# Side-chain variants of a minibinder against a DUF3316 domain-containing protein

The target is a DUF3316 domain-containing protein from Gammaproteobacteria. The site spans a set of strands and their adjoining loops, where aromatic and aliphatic side chains lie among polar and charged ones. The starting design is a 64-residue minibinder that meets this surface with an N-terminal loop and two helices.

Target sequence: MHNLRPLNFSKKLTCSLNAILLTLTLTIVNQAVADETTIVTIPTMNDARVFAEFKDKMPAVVNYFTKSTEEDVIGFYQKEYGQALNQERKRGRLTLNFSQEKHDIRVVISQQNHLRQVDVIIENSTSK

Starting binder sequence: RSNNVDLGFSAEEEKLFDEMRAEGNRMLKEMGESSSEEDDKQKLDEFLEYARKVNRLEKALSEQ

This is the structural model for those sequences.
């Protein structure tokens, strides 16, 4: 029979190693941001500053900011997808809907002060 | 295509943009992990509403 070992081991070891981990991860991660299993390409204005995007499956989305005018954005996407099926403006947001044979595309243009925030959303055309 | 395009953001706007961008991309990553069409739609709506908050913050900052 032997006694239980006291659990009282030194706790001073817990603090010494904290600084090493912070600096290594920063430089390696920067280059692998666009890990692309991309099933669709979503074009953006030439001066787009991308806020967020997801293109690995449907619904695919990109959100970006641009200095281009609303008219330029409209023209850009109509060149890409053909004439919009409809346009709807509500509270300063303009929504364009497009249909390709396999995809429904929705472009939402939100007015900021000197910028437009643009959402492009692409879904599979599964219903009429 | 360069995501370093300068849109005339102030230093405060750049900081807020980067913070919100990190959260927005996290939300979309969670959507990519979903296997339910209903969950995908819900998470997309959550993302779009979150992205609109950048809209409101930029407006508040530019009124100064």
């Amino acid at each position: 029979m032997h006694n239980l070992r006291p659990l009282n081991f030194s706790k001073k070891l817990t603090c010494s190693l904290n600084a090493i981990l912070l600096t290594l991860t920063l430089t390696i991660v920067n280059q692998a941001v666009a890990d692309e299993t991309t099933i669709v390409t979503i074009p953006t204005m030439n001066d787009a500053r991308v806020f967020a995007e997801f293109k690995d499956k449907m619904p695919a989305v990109v959100n970006y900011f641009t200095k281009s005018t609303e008219e330029d954005v409209i023209g850009f996407y109509q060149k890409e997808y053909g004439q919009a099926l409809n346009q709807e403006r509500k509270r300063g947001r303009l929504t364009l809907n497009f249909s390709q044979e396999k995809h429904d595309i929705r472009v939402v243009i939100s007015q900021q002060n000197h910028l437009r925030q643009v959402d492009v959303i692409i879904e599979n055309s599964t219903s009429k | 295509r360069s995501n370093n395009v300068d849109l005339g953001f102030s230093a405060e706007e750049e900081k807020l943009f980067d913070e919100m961008r990190a959260e927005g991309n996290r939300m979309l990553k969670e959507m990519g992990e979903s296997s339910s069409e209903e969950d995908d739609k819900q998470k997309l709506d959550e993302f779009l509403e979150y992205a609109r908050k950048v809209n409101r913050l930029e407006k508040a900052l530019s009124e100064q």

All structures and binding effects described here are computed, and only experiments could confirm them. Each variant is made from and compared with the parent, meaning the best design up to that point.

(1) L7Q changes a leucine in the binder's N-terminal loop that rests against target R49, F65, K67 and L115. The edit is expected to reduce affinity, and the starting design remains the parent. The variant cannot be placed reliably on the target, so its contacts are unknown. A polar amide is probably a poor match for a patch formed by nonpolar side chains and the hydrocarbon stems of basic ones.

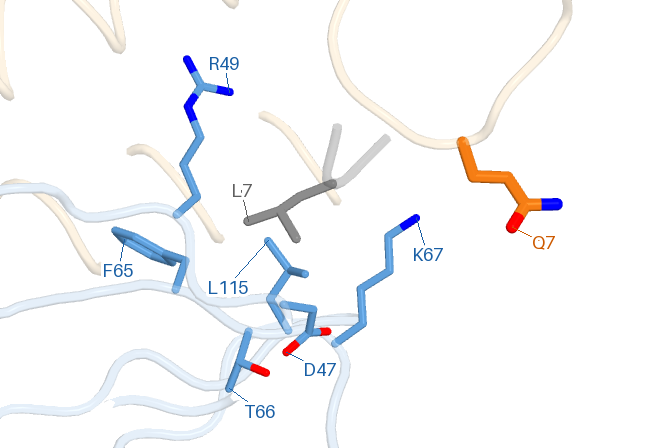
L7Q laid onto the parent's pose, with the old side chain in gray, the new one in orange and target residues, including R49, F65, K67 and L115, in blue. Throughout, dashed lines are the polar contacts of just the one model drawn; some don't hold up in repeat predictions, and the text doesn't count them.

(2) R21E reverses a charge in helix 1, where the arginine lies against target F51 and near the similarly charged target R49. This variant is predicted to bind far more weakly and is dropped. No dependable binding geometry emerges. Although glutamate might seem a good partner for R49, one inference is that a carboxylate is costly to bury beside the ring and backbone of target F51.

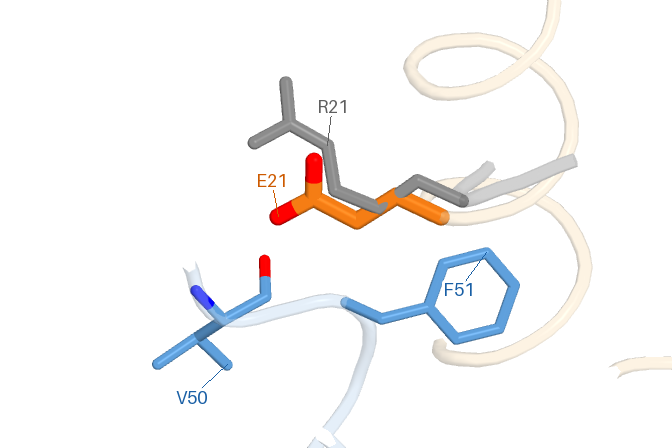
R21E superimposed on the parent's pose, beside target V50 and F51.

(3) A51R lengthens a helix 2 residue that touches target F51 and forms a backbone hydrogen bond with target Q117. Weaker binding is predicted, so alanine stays. The modelled complex is too uncertain to assign contacts, but a long, charged side chain probably lacks room where the helix runs so close to the target.

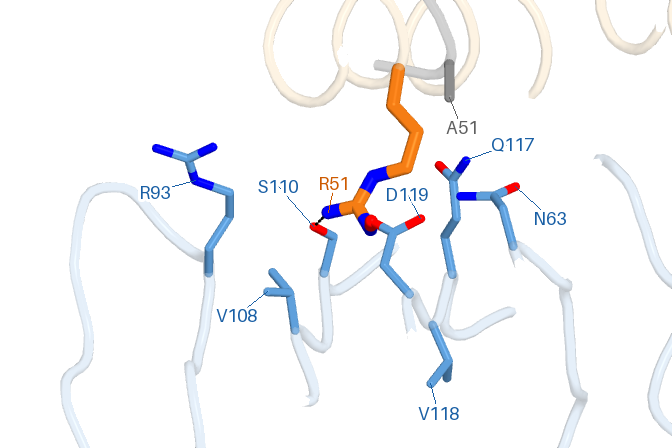
A51R among target residues including N63, R93, Q117 and D119.

(4) F17L removes an aromatic ring from helix 1 that sits against target R49, F51 and F65. The edit is expected to reduce affinity sharply and is not kept. With no trustworthy pose, the reason can only be inferred: leucine is hydrophobic, but lacks the broad, flat face that suits neighbouring rings and an arginine.

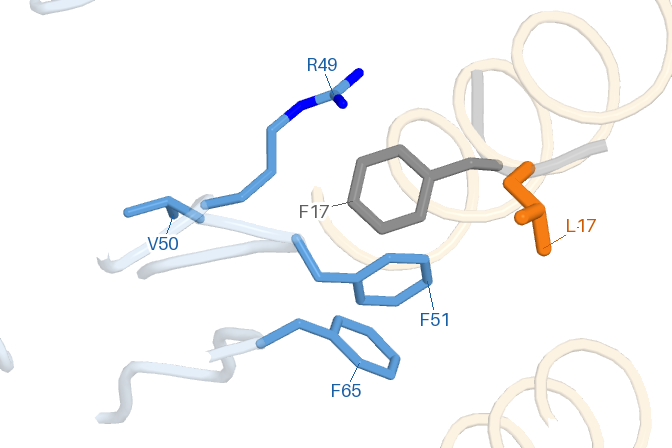
F17L laid onto the parent's pose, with target R49, V50, F51 and F65.

(5) L44W enlarges a helix 2 leucine that contacts target P59 and V61. The variant is predicted to bind much more weakly, and the parent is unchanged. Its position on the target is unresolved. The rigid indole may be too bulky for this spot and may hold the helix away from the surface.

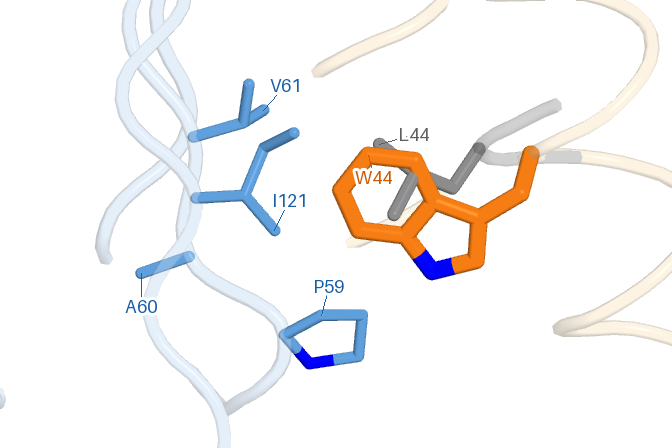
L44W overlaid on the parent's pose, near target P59, A60, V61 and I121.

(6) L7T puts threonine in place of the loop leucine that meets target R49, F65, K67 and L115. Affinity is expected to fall, so leucine is retained. As with glutamine, no reliable arrangement is obtained. The two replacements differ in shape but both add polarity, which suggests that this patch prefers a nonpolar partner.

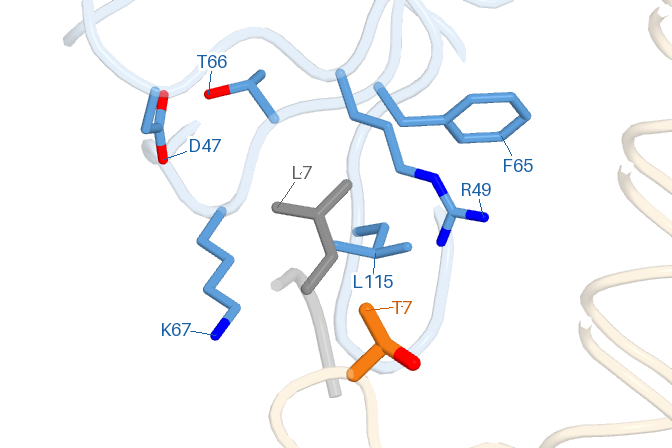
L7T with surrounding target residues, including R49, F65, K67 and L115.

(7) F17W exchanges the helix 1 phenylalanine, in contact with target R49, F51 and F65, for a larger aromatic residue. The edit is expected to enhance affinity, and this variant becomes the parent. Tryptophan keeps those partners and also reaches target V50. Its wider ring system probably covers the patch more fully, consistent with the predicted loss on changing to leucine.

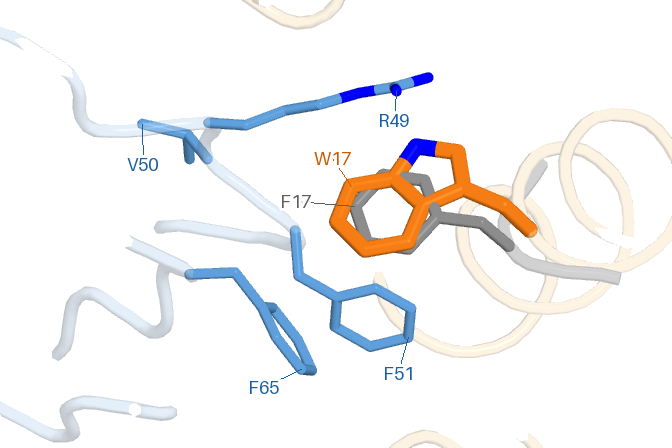
F17W against target R49, V50, F51 and F65.

(8) F47I replaces a helix 2 ring that lies on target F51, A52 and N63 with a branched aliphatic side chain. Far weaker binding is predicted, and the edit is discarded. The variant has no well-defined placement. Isoleucine probably cannot span the same stretch of surface, and it gives up aromatic contact with target F51.

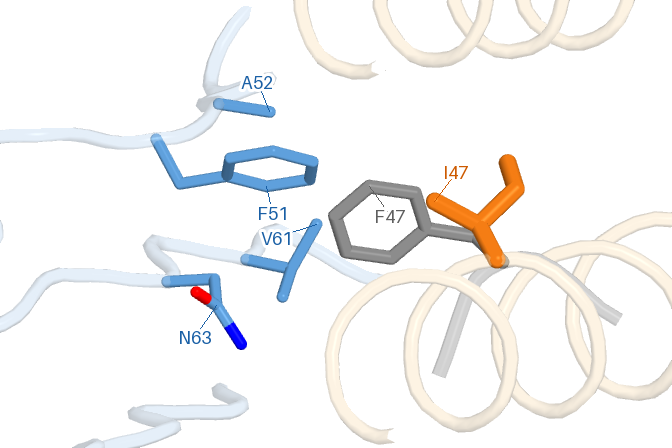
F47I laid onto the parent's pose, with target F51, A52, V61 and N63.

(9) R21S shortens the helix 1 arginine, which in the current parent touches target F51 and hydrogen bonds to the backbone of target V50 and F51. The variant is predicted to bind more tightly, making F17W/R21S the parent. Serine keeps both the contact and the hydrogen bond with F51. Elsewhere, binder N25 gains a hydrogen bond to the target E53 backbone and binder D40 meets target P59, while binder N3 loses its backbone hydrogen bond with target R49. A small, neutral hydroxyl may satisfy the strand without bringing in the bulk or charge of arginine or glutamate.

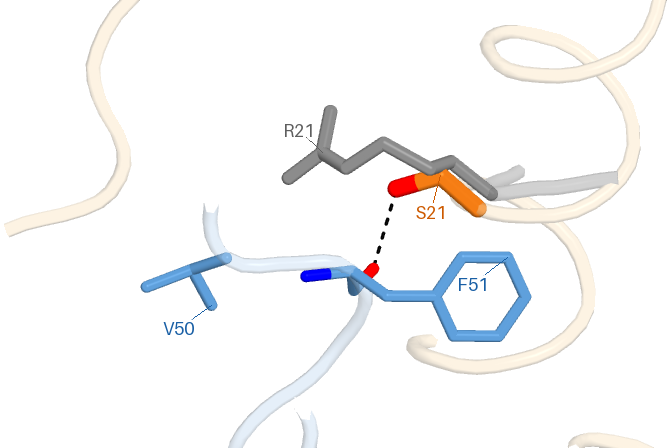
R21S next to target V50 and F51.

(10) G32A adds a methyl group at a helix 1 position that only grazes target F54 and K57. Predicted affinity is essentially unchanged, and the parent keeps glycine. Alanine settles against target F54, and binder M31 gains a backbone hydrogen bond with target K57. These additions may be too peripheral to matter much.

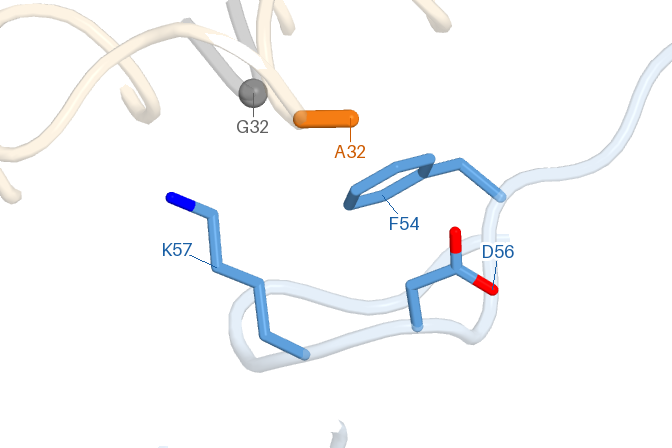
G32A near target F54, D56 and K57.

(11) K41D reverses the charge of a helix 2 lysine that forms a salt bridge with target E123. The edit is expected to reduce affinity and is not carried forward. Aspartate now places a negative charge near that glutamate, so repulsion probably replaces attraction. Binder G32 gains a backbone hydrogen bond with target K57, but binder D40 loses its salt bridge to that lysine, and binder M31 and L48 lose contact with target F54 and I121, respectively.

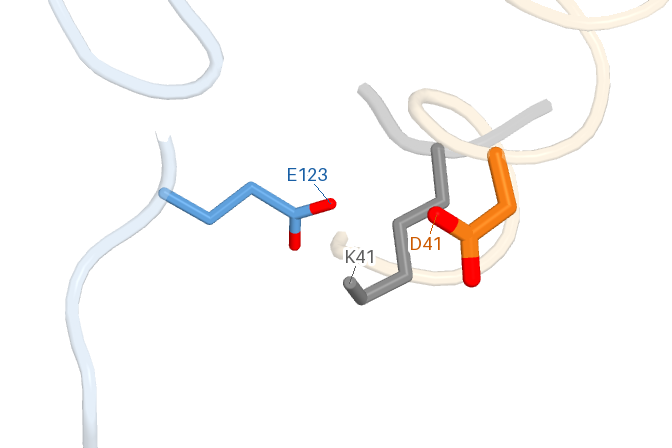
K41D and target E123.

(12) W17Y substitutes tyrosine for the helix 1 tryptophan, which in this parent covers target R49, F51 and F65. The variant is predicted to bind far more weakly, so tryptophan stays. No credible pose is available to show why. Because phenylalanine serves here in the starting design, size alone seems an incomplete explanation, and the hydroxyl may be buried without a partner.

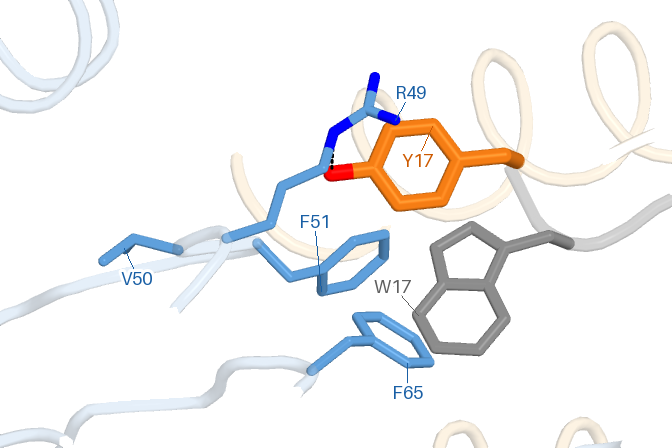
W17Y with target R49, V50, F51 and F65.

(13) V54F introduces a ring at a helix 2 valine that contacts target F51 and F65. This edit is expected to enhance affinity greatly, and F17W/R21S/V54F becomes the parent. The new phenylalanine has the same partners, while further along the helix binder K59 comes against target Q112 and binder S62 hydrogen bonds to target N113. The ring probably fills space beside the target's aromatic pair that valine leaves open.

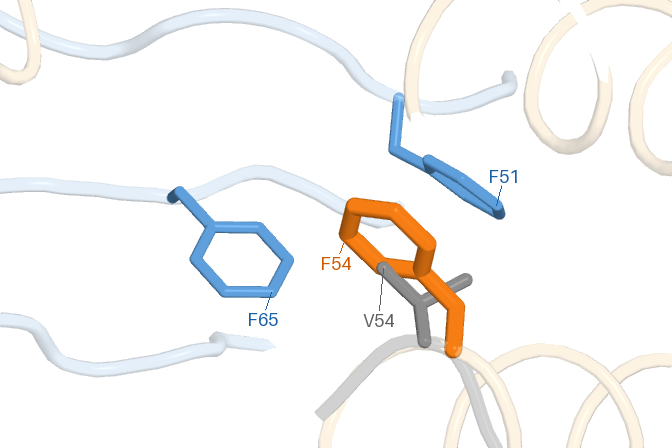
V54F beside target F51 and F65.

(14) A51T adds a hydroxyl and a methyl group to the helix 2 alanine, whose contact in this parent is a backbone hydrogen bond with target Q117. A large drop in affinity is predicted, and alanine is retained. Threonine keeps that bond, touches target F51 and N63, and hydrogen bonds to target N63 and Q117. Other gains include a salt bridge from binder R52 to target D119. However, binder F47, N55 and K59 lose their packing against target F51, Q117 and Q112, respectively. Taken with A51R, this suggests that extra bulk here disturbs the seating of the helix, at a cost that new hydrogen bonds do not repay.

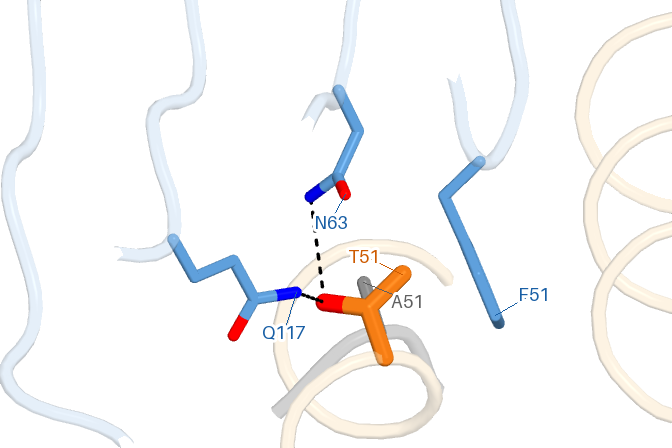
A51T with target F51, N63 and Q117.

(15) L48S places a small polar residue where a helix 2 leucine leans on target D119 and I121. The variant is predicted to bind more weakly and is set aside. Serine makes no lasting contact with the target, and binder M31 parts from target F54, although binder A51 now touches target F51. The loss of leucine's nonpolar reach is the likely cause.

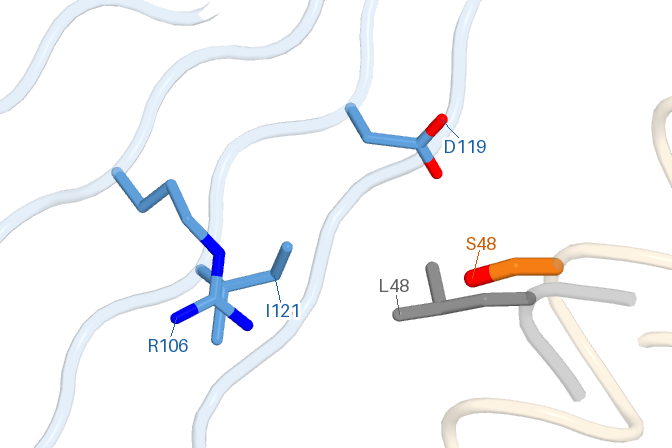
L48S near target R106, D119 and I121.

(16) N55E brings a negative charge to a helix 2 position where asparagine hydrogen bonds to target Q112 and Q117 and lies against the latter. Affinity is expected to stay about the same, so the parent stands. Glutamate still touches Q117, forms a salt bridge with target R93 and hydrogen bonds to target S110, and binder E58 gains a hydrogen bond to target H114. In exchange, the asparagine's hydrogen bonds disappear, as do the links from binder D40, K59 and S62 to target K57, Q112 and N113, respectively. The gains and losses appear to cancel.

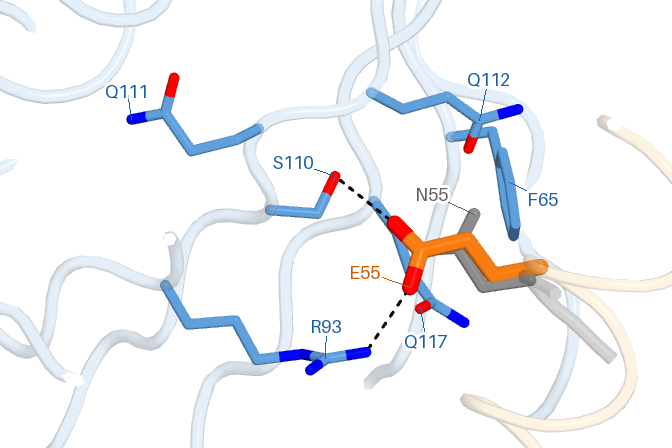
N55E among target residues including R93, S110, Q112 and Q117.

(17) L28R puts a charged side chain in place of a helix 1 leucine nestled against target A52, E53, F54 and V61. The edit is expected to reduce affinity severely and is not adopted. Arginine still touches target F54 and hydrogen bonds to the target E53 backbone, but no longer contacts A52 or V61. Binder S21 and N25 both lose their hydrogen bonds to the target F51 backbone, and N25 also leaves target A52. Arginine probably fits this nonpolar patch poorly and unsettles helix 1, which new packing by binder F9 and A51 does not offset.

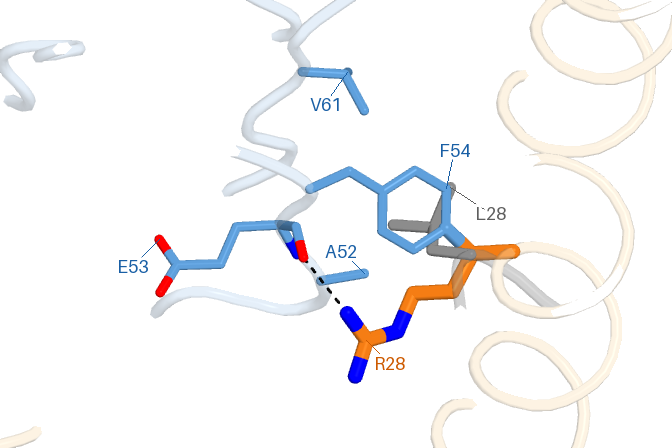
L28R with target A52, E53, F54 and V61.

The best design of the series is F17W/R21S/V54F. It is predicted to bind far more tightly than the starting design, and its interface is modelled with confidence.

Final binder sequence: RSNNVDLGFSAEEEKLWDEMSAEGNRMLKEMGESSSEEDDKQKLDEFLEYARKFNRLEKALSEQ

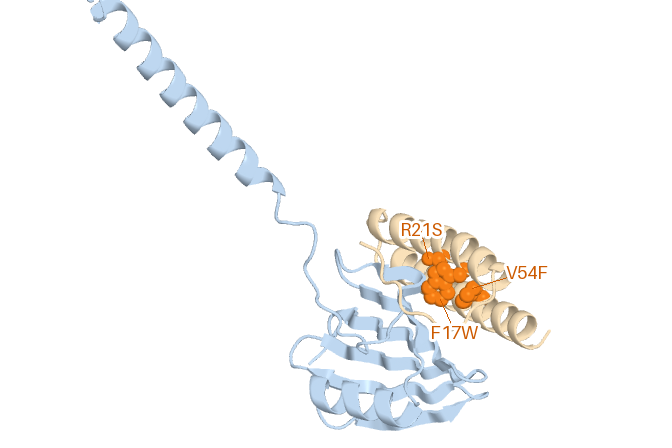
The whole final complex, with the target in pale blue, the binder in pale orange and the side chains that differ from the start as orange spheres.

For this target, the predictions favor a binder that surrounds target F51 and F65 with aromatic side chains: tryptophan at binder position 17 and phenylalanine at 47 and 54. Around that core, leucine is preferred to the alternatives tried at binder positions 7, 28, 44 and 48, where it covers nonpolar surface that includes target L115, F54, V61 and I121. Where the helices approach the strands, small residues are favored, with serine at binder position 21 to hydrogen bond to the target backbone and alanine at 51. Lysine is preferred to aspartate at binder position 41, near target E123, while binder positions 32 and 55 accept alanine and glutamate without a clear benefit.

The predictions disfavor polar or charged replacements for the interface leucines, aliphatic residues at binder positions 17 and 47, tyrosine at 17, charge at 21 and added bulk at 44 or 51. Extra hydrogen bonds and salt bridges are not expected to enhance affinity when they come at the expense of close packing around target F51.